# A minibinder against a Nitrospirota SCP2 domain protein

The target was an SCP2 domain-containing protein from Nitrospirota. Its site was mostly helical, with nonpolar Met90, Val91, Val93, Leu94, Leu104, Leu108 and Leu112, polar Gln95, charged Glu105, Arg109 and Asp113, and His88 in a loop. All structures and binding effects described here were computed, not measured.

Target sequence: MKTEELERWLARVPKGKKKMPALKGVRGEIKFEAEDGAGSDFQRVEEVACLRIEEGEVELTNHCDQAQAVLVCDSKAEVARLLRGEAHPMVEVLQGRIAAQGDLELALRVILDLRGGSPFAEQKGVRKEKTK

Starting 86-residue binder: MSEEDRKLFSQLISVIKVMLEEYPLEELSPEEQEIFLEEIEKYRDDPEIIREIRKILLKPVEDISSENALKMRKEIMEALKKKAEQ

The predicted pose of the binder on its target:
């Protein structure tokens, strides 16, 4: 998927709460930041999204009140891949495509659960086998 | 030892902890998991071991699975044992 498509998806992903039973028993906020694509460090980092988790529900917002973990991603496209459940967070960390501050274990577990089925991912697409 | 190496070690420990929880090896008890992590901790100041563990965890996969988690644990333990024998 092209970078521009992922960034457009991220800008348009539905706001609001969604059910995610896999995260029952998890509570917290994970902040997603993205580098400005030029490979610059913290000087060009943008806050992109906040994943709020409570009682088996998740919500995307623009700001975290008190993030337990911060994932600094190489790009907005990387943020989108993580939220869509299309990236393996442990591989991304080890490859250096994301860096974590705070409670990395929480962040890794949450993103792994998104890989098992992201409530933010769209089902339609180029595969065409799942037309509603 | 560099700041990058310390960050890498911290990341490796977190990755391994999550790997053990999310890809449970059947008979691996919580005690056995703790012993494994404690063995790795003994080498927190050894950049060669830290980089070798990273290589093992990244070995040809864009995906980590239950099948390769067992193999990765075994390979990590062999690397630590070999280093201890030096």
């Amino acid at each position: 998927m092209k970078t521009e498509e992922l960034e457009r998806w991220l800008a348009r992903v539905p706001k609001g709460k969604k059910k995610m039973p896999a995260l029952k028993g998890v509570r917290g906020e994970i902040k997603f930041e993205a580098e400005d694509g030029a490979g610059s460090d913290f000087q060009r980092v943008e806050e992109v999204a906040c994943l709020r988790i409570e009682e088996g529900e998740v919500e995307l917002t623009n700001h975290c009140d008190q993030a337990q973990a911060v994932l600094v991603c190489d790009s907005k496209a990387e943020v989108a891949r993580l939220l869509r459940g299309e990236a393996h967070p442990m591989v991304e960390v080890l490859q250096g495509r994301i860096a974590a501050q705070g409670d990395l274990e929480l962040a890794l577990r949450v993103i792994l659960d998104l890989r098992g089925g992201s409530p933010f991912a769209e089902q339609k697409g180029v595969r065409k086998e799942k037309t509603k | 030892m560099s700041e990058e190496d310390r960050k890498l070690f911290s990341q490796l420990i977190s990755v391994i902890k999550v790997m053990l929880e999310e890809y449970p090896l059947e008979e691996l008890s919580p005690e056995e998991q703790e012993i494994f992590l404690e063995e790795i901790e003994k080498y927190r100041d050894d950049p060669e071991i830290i980089r070798e563990i990273r290589k093992i965890l990244l070995k040809p996969v864009e995906d980590i699975s239950s099948e390769n988690a067992l193999k990765m644990r075994k390979e990590i333990m062999e690397a630590l044992k070999k280093k201890a024998e030096q």

Each candidate carried mutations in the binder and was compared with the running best, initially the starting design.

## Helix 1 and the binder's loops

With tyrosine in place of Lys17, the binder was predicted to hold the target far more loosely than the running best did. The lysine had lain against target Glu105 and formed a salt bridge with it. No reliable pose emerged, plausibly because neutral tyrosine could not replace that charge pair.

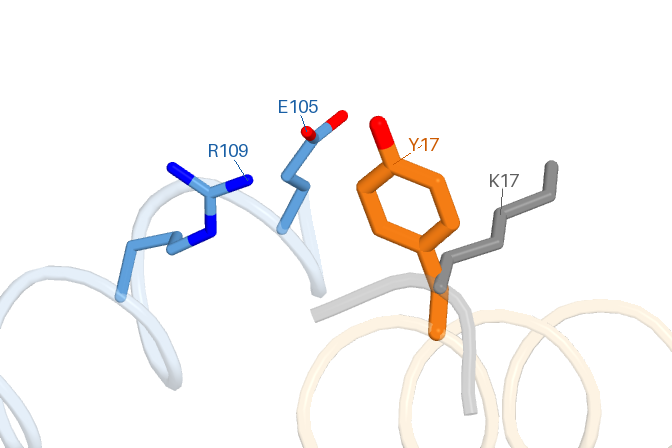
Tyrosine in place of Lys17 near target Glu105 and Arg109, with the old side chain gray, the new one orange and target residues blue. In every panel, a dashed line is a polar contact in that particular model; the text counts only contacts that most of the models share.

Lysine in place of Glu21, histidine in place of Tyr23, lysine in place of Leu57 and phenylalanine in place of Asp63 were together predicted to be very unfavorable for binding. The original residues had supplied salt bridges to target Arg109 and Arg115, a hydrogen bond to His88 and packing on Met90 and Leu94. The pose became uncertain, and no single cause could be assigned.

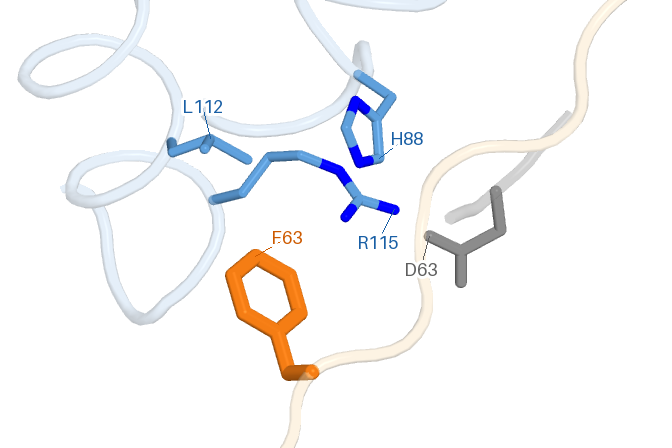
Phenylalanine in place of Asp63, overlaid on the earlier pose, with target His88, Leu112 and Arg115.

For the candidate with leucine in place of Val18, aspartate in place of Glu22 and threonine in place of both Val61 and Glu62, predicted affinity decreased sharply. Val18 had nestled among target Met90, Glu105, Leu108 and Arg109, so leucine may have been too large, but the other mutations and an unsettled pose left this open.

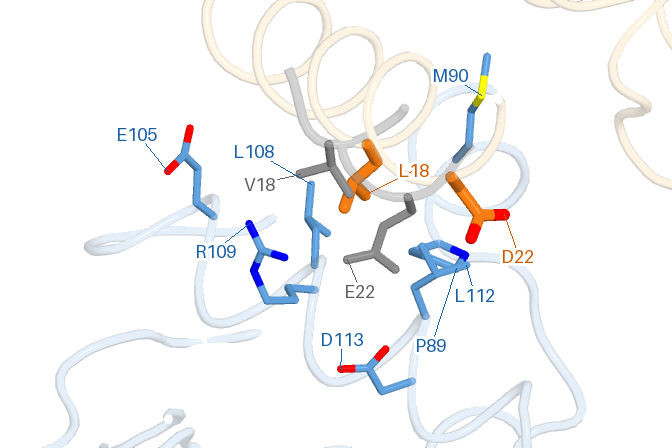
Leucine in place of Val18 and aspartate in place of Glu22, with target Met90, Leu108, Arg109 and Asp113.

Alanine in place of Glu22, phenylalanine in place of Ile53, glutamate in place of Asp63 and proline in place of Ile64: a worse predicted binder. None of the new residues touched the target consistently. Packing on target Leu112, the Arg115 salt bridge and Ile64's contacts with His88 and Met90 disappeared, apparently outweighing new hydrogen bonds from binder Gln11 and Val61.

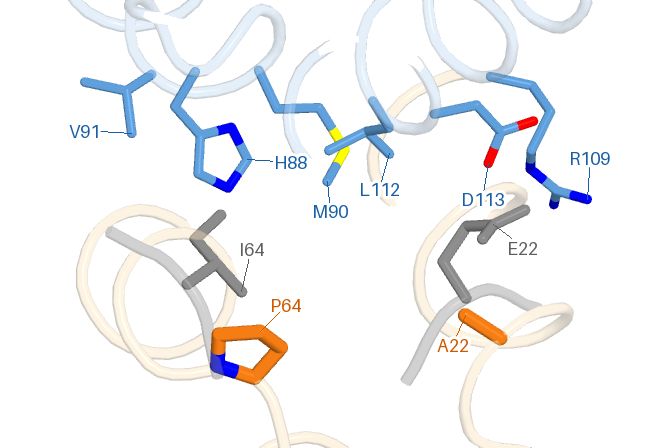
Alanine in place of Glu22 and proline in place of Ile64, with target His88, Met90 and Leu112.

## Helix 3 and the central and charged contacts

After tyrosine was put in place of Leu58 in helix 3, the modelled grip was looser than that of the running best. The ring kept leucine's contact with target Leu94 but not with Gln95, and binder Arg54 lost its packing and backbone hydrogen bond at target Leu94. The extra bulk may have disturbed this neighbor.

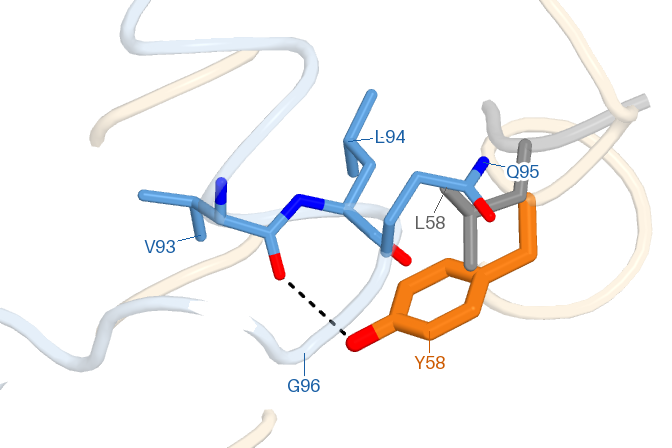
Tyrosine in place of Leu58 near target Leu94 and Gln95, with the old binder overlaid on the new pose.

Arginine in place of Val18 was computed to be strongly unfavorable for binding. It put a long, charged side chain where compact valine had fitted between target Met90 and Leu108, close to positive Arg109. Either size or charge could explain the lack of a dependable pose.

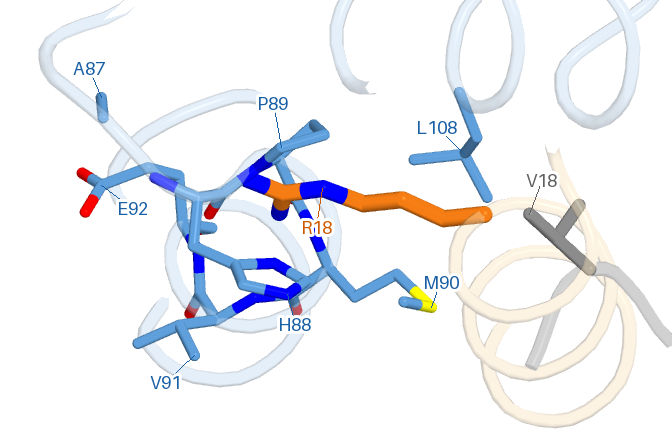
Arginine in place of Val18, overlaid on the earlier pose, with target His88, Met90 and Leu108.

With lysine in place of Glu21, now on its own, expected affinity fell steeply and the binder could not be reliably placed. Glutamate had formed a salt bridge with target Arg109, so reversing the charge probably turned attraction into repulsion.

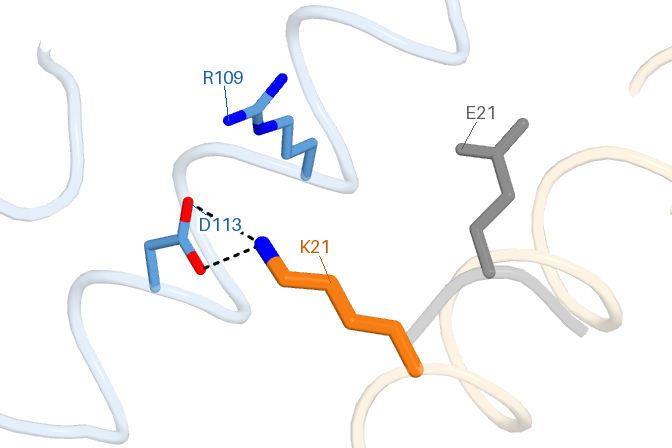
Lysine in place of Glu21, with target Arg109 and Asp113.

Asparagine in place of Leu58 with aspartate in place of Glu62: a much worse predicted binder. Leucine had covered target Leu94 and Gln95, while glutamate had paired with target Arg97 despite lying near Glu92. Lost nonpolar cover or shorter reach might explain the doubtful pose.

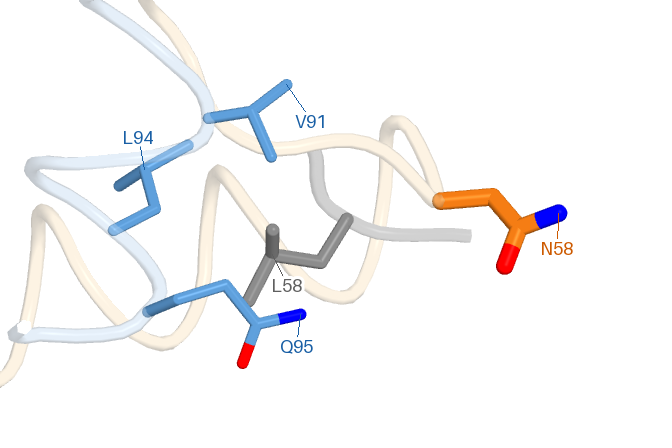
Asparagine in place of Leu58, overlaid on the earlier pose, with target Val91, Leu94 and Gln95.

With tryptophan in place of Gln11, the binder was expected to hold on far more loosely than the running best. Glutamine had rested on target Val93 and Leu104. Although that surface was nonpolar, the large indole may not have fitted, and no clear pose was found.

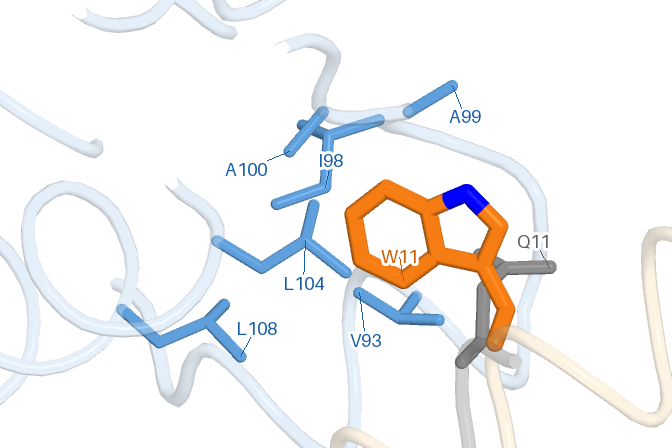
Tryptophan in place of Gln11, with target Val93, Ile98 and Leu104.

Arginine in place of Glu21, glutamine in place of Glu22, leucine in place of Glu62 and tryptophan in place of Asp63 were jointly unfavorable for predicted binding. The salt bridges to target Arg97, Arg109 and Arg115 vanished, and the new arginine faced Arg109's like charge. Glutamine stayed on target Leu112. Tryptophan reached target His88, Met90 and Val91, but binder Ile64 lost its contacts there, suggesting an exchange of packing more than a gain.

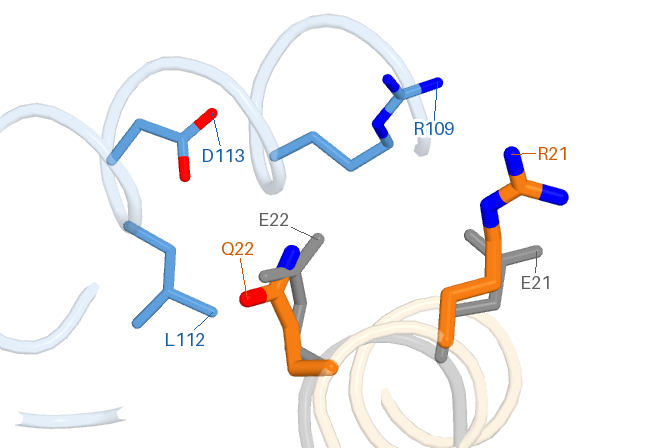
Glutamine in place of Glu22 and arginine in place of Glu21, with target Arg109, Leu112 and Asp113.

## Around target Leu104 and Leu94

The candidate with isoleucine in place of Ser14 showed a large decrease in computed affinity. Serine had sat against target Leu104, possibly with little room for more. The bulkier residue yielded no trustworthy pose.

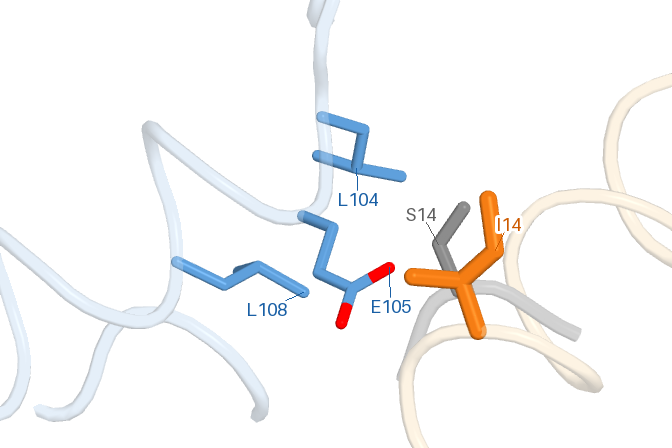
Isoleucine in place of Ser14, with target Leu104, Glu105 and Leu108.

Tyrosine in place of Ser14 with leucine in place of Tyr23: a far worse binder in the model. The pose was again unresolved. Crowding at target Leu104 would agree with the isoleucine result, although leucine also could not make Tyr23's hydrogen bond to target His88.

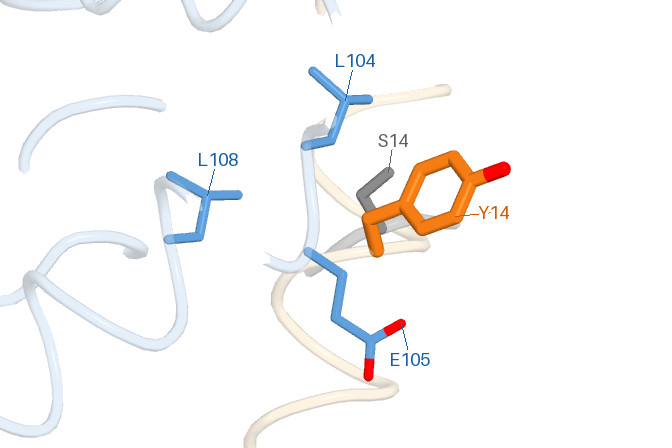
Tyrosine in place of Ser14, with target Leu104, Glu105 and Leu108.

After valine was put in place of Gln11, the predicted hold was much looser than that of the running best, and the placement was uncertain. Valine was smaller than glutamine, so bulk alone could not account for the results beside target Val93 and Leu104. Losing the polar amide may have mattered.

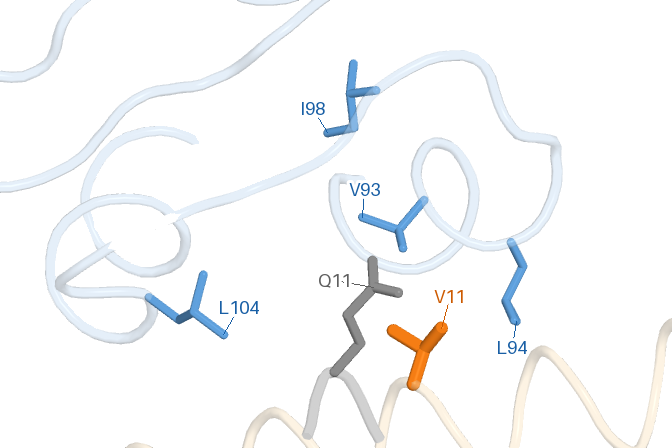
Valine in place of Gln11, with target Val93, Leu94 and Leu104.

Proline in place of Leu57 was predicted to be highly unfavorable for binding. Leucine had pressed against target Leu94. Proline, which lacks a backbone NH, probably distorted helix 3 as well as removing that side chain, and no convincing pose remained.

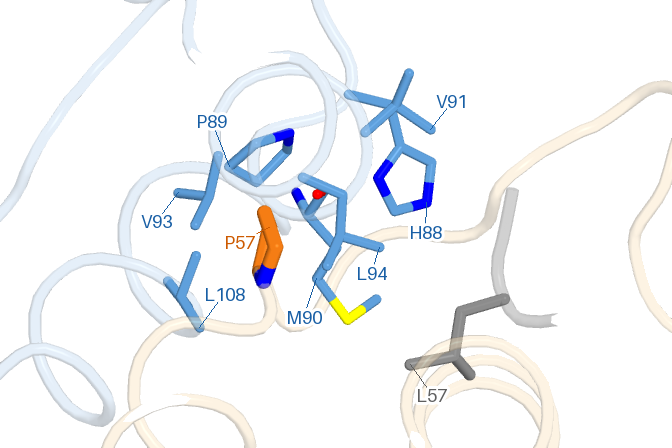
Proline in place of Leu57, overlaid on the earlier pose, with target Met90, Val93 and Leu94.

With glutamine in place of Val18, glutamate in place of Tyr23, tryptophan in place of Arg54 and isoleucine in place of Leu57, modelled affinity dropped greatly. The first pair of original residues had contacted target Met90 and the second pair Leu94. Without a reliable pose, their effects could not be separated.

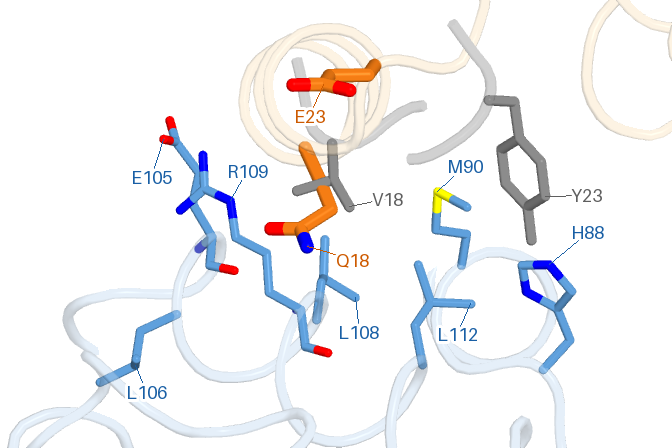
Glutamine in place of Val18 and glutamate in place of Tyr23, overlaid on the earlier pose, with target His88, Met90 and Leu108.

Asparagine in place of Gln11: a better predicted binder, which became the running best. It kept the contacts with target Val93 and Leu104, while binder Tyr23 lost its hydrogen bond to target His88 and binder Arg54 its packing on target Leu94. These contacts did not explain the gain, but the tryptophan and valine results suggested that a compact amide suited the position.

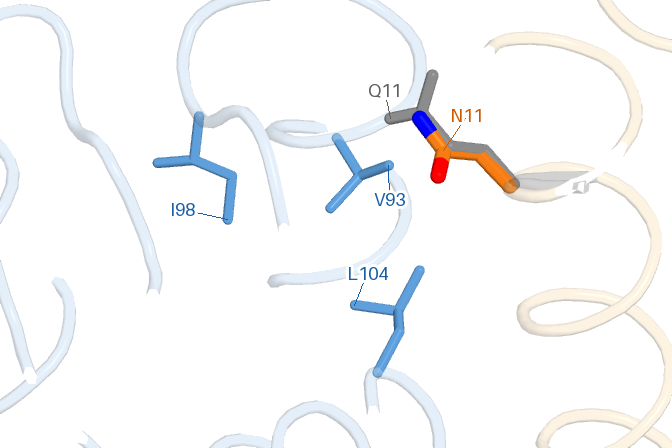
Asparagine in place of Gln11, with target Val93, Ile98 and Leu104.

## Around target Met90 and Leu112

With isoleucine in place of Leu12 and methionine in place of Ile64, the binder was predicted to hold on more tightly than the running best. Position 12 still only grazed target Leu94, and position 64 traded packing on target His88 for a light touch on Met90. The benefit may have been indirect: binder Met19 gained packing on target Met90, binder Val61 made a backbone hydrogen bond to target His88, and binder Glu22 left like-charged target Asp113, though it also lost Leu112. Both mutations were carried forward.

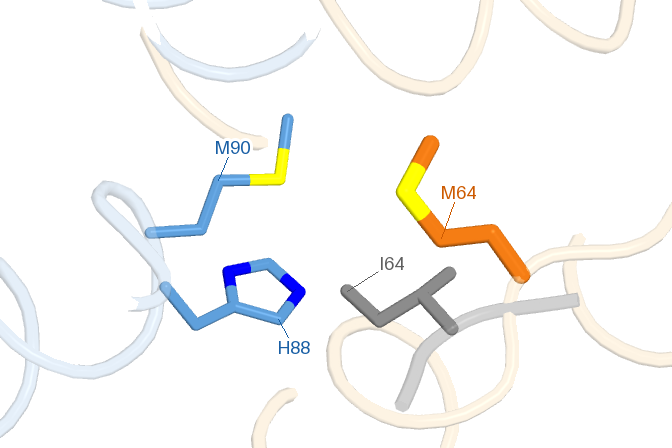
Methionine in place of Ile64, with target His88 and Met90.

Tryptophan in place of Met19, lysine in place of Glu22, proline in place of Ser29 and glutamate in place of Asp63 were together favorable for predicted binding, and all were kept. Lysine lay along target Leu112 and formed a salt bridge with Asp113, where glutamate had made no lasting contact. Tryptophan merely brushed target Met90, which methionine had packed against, and positions 29 and 63 had no stable target contact. Binder Leu58 also gained target Val91, and binder Met64 reached target Leu112. The new charge pair was a plausible contributor, but was never tested alone.

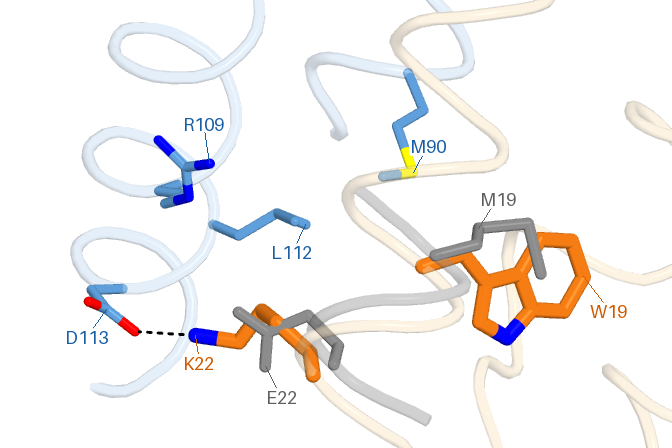
Lysine in place of Glu22 and tryptophan in place of Met19, with target Met90, Leu112 and Asp113.

## The whole interface

The best design combined Asn11, Ile12, Trp19, Lys22, Pro29, Glu63 and Met64. It was predicted to bind far better than the starting design, with a confidently modelled interface.

Final sequence: MSEEDRKLFSNIISVIKVWLEKYPLEELPPEEQEIFLEEIEKYRDDPEIIREIRKILLKPVEEMSSENALKMRKEIMEALKKKAEQ

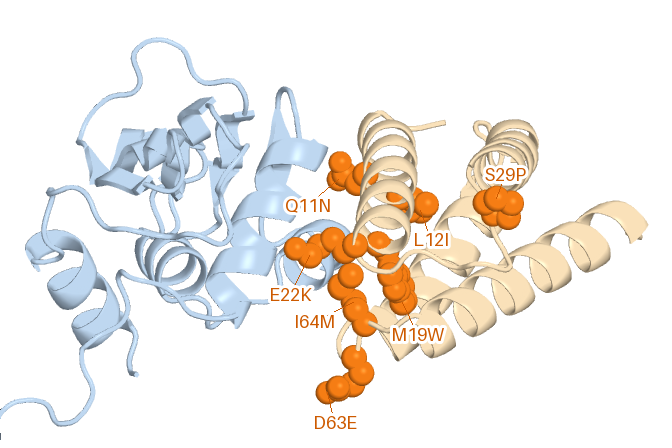
The final complex, with the target pale blue, the binder pale orange and side chains that differ from the start as orange spheres.

The predictions favored a close nonpolar fit over target Met90, Leu94 and Leu108, supplied by binder Val15, Val18, Leu57 and Leu58, with Val61 and Met64 also covering Met90. Binder Arg54 and the backbone of Val61 added hydrogen bonds to the target's Leu94 backbone and His88, respectively. Beside target Leu104, the preferred binder residues were small and polar: asparagine at 11 and serine at 14.

Along helix 1, the predictions favored complementary charges: binder Lys17 for target Glu105, binder Glu21 for target Arg109 and, less certainly, binder Lys22 for target Asp113. They argued against tryptophan or valine at binder position 11, bulk at 14, losing the positive charge at 17, larger side chains at 18, positive charge at 21, proline at 57 and tyrosine at 58.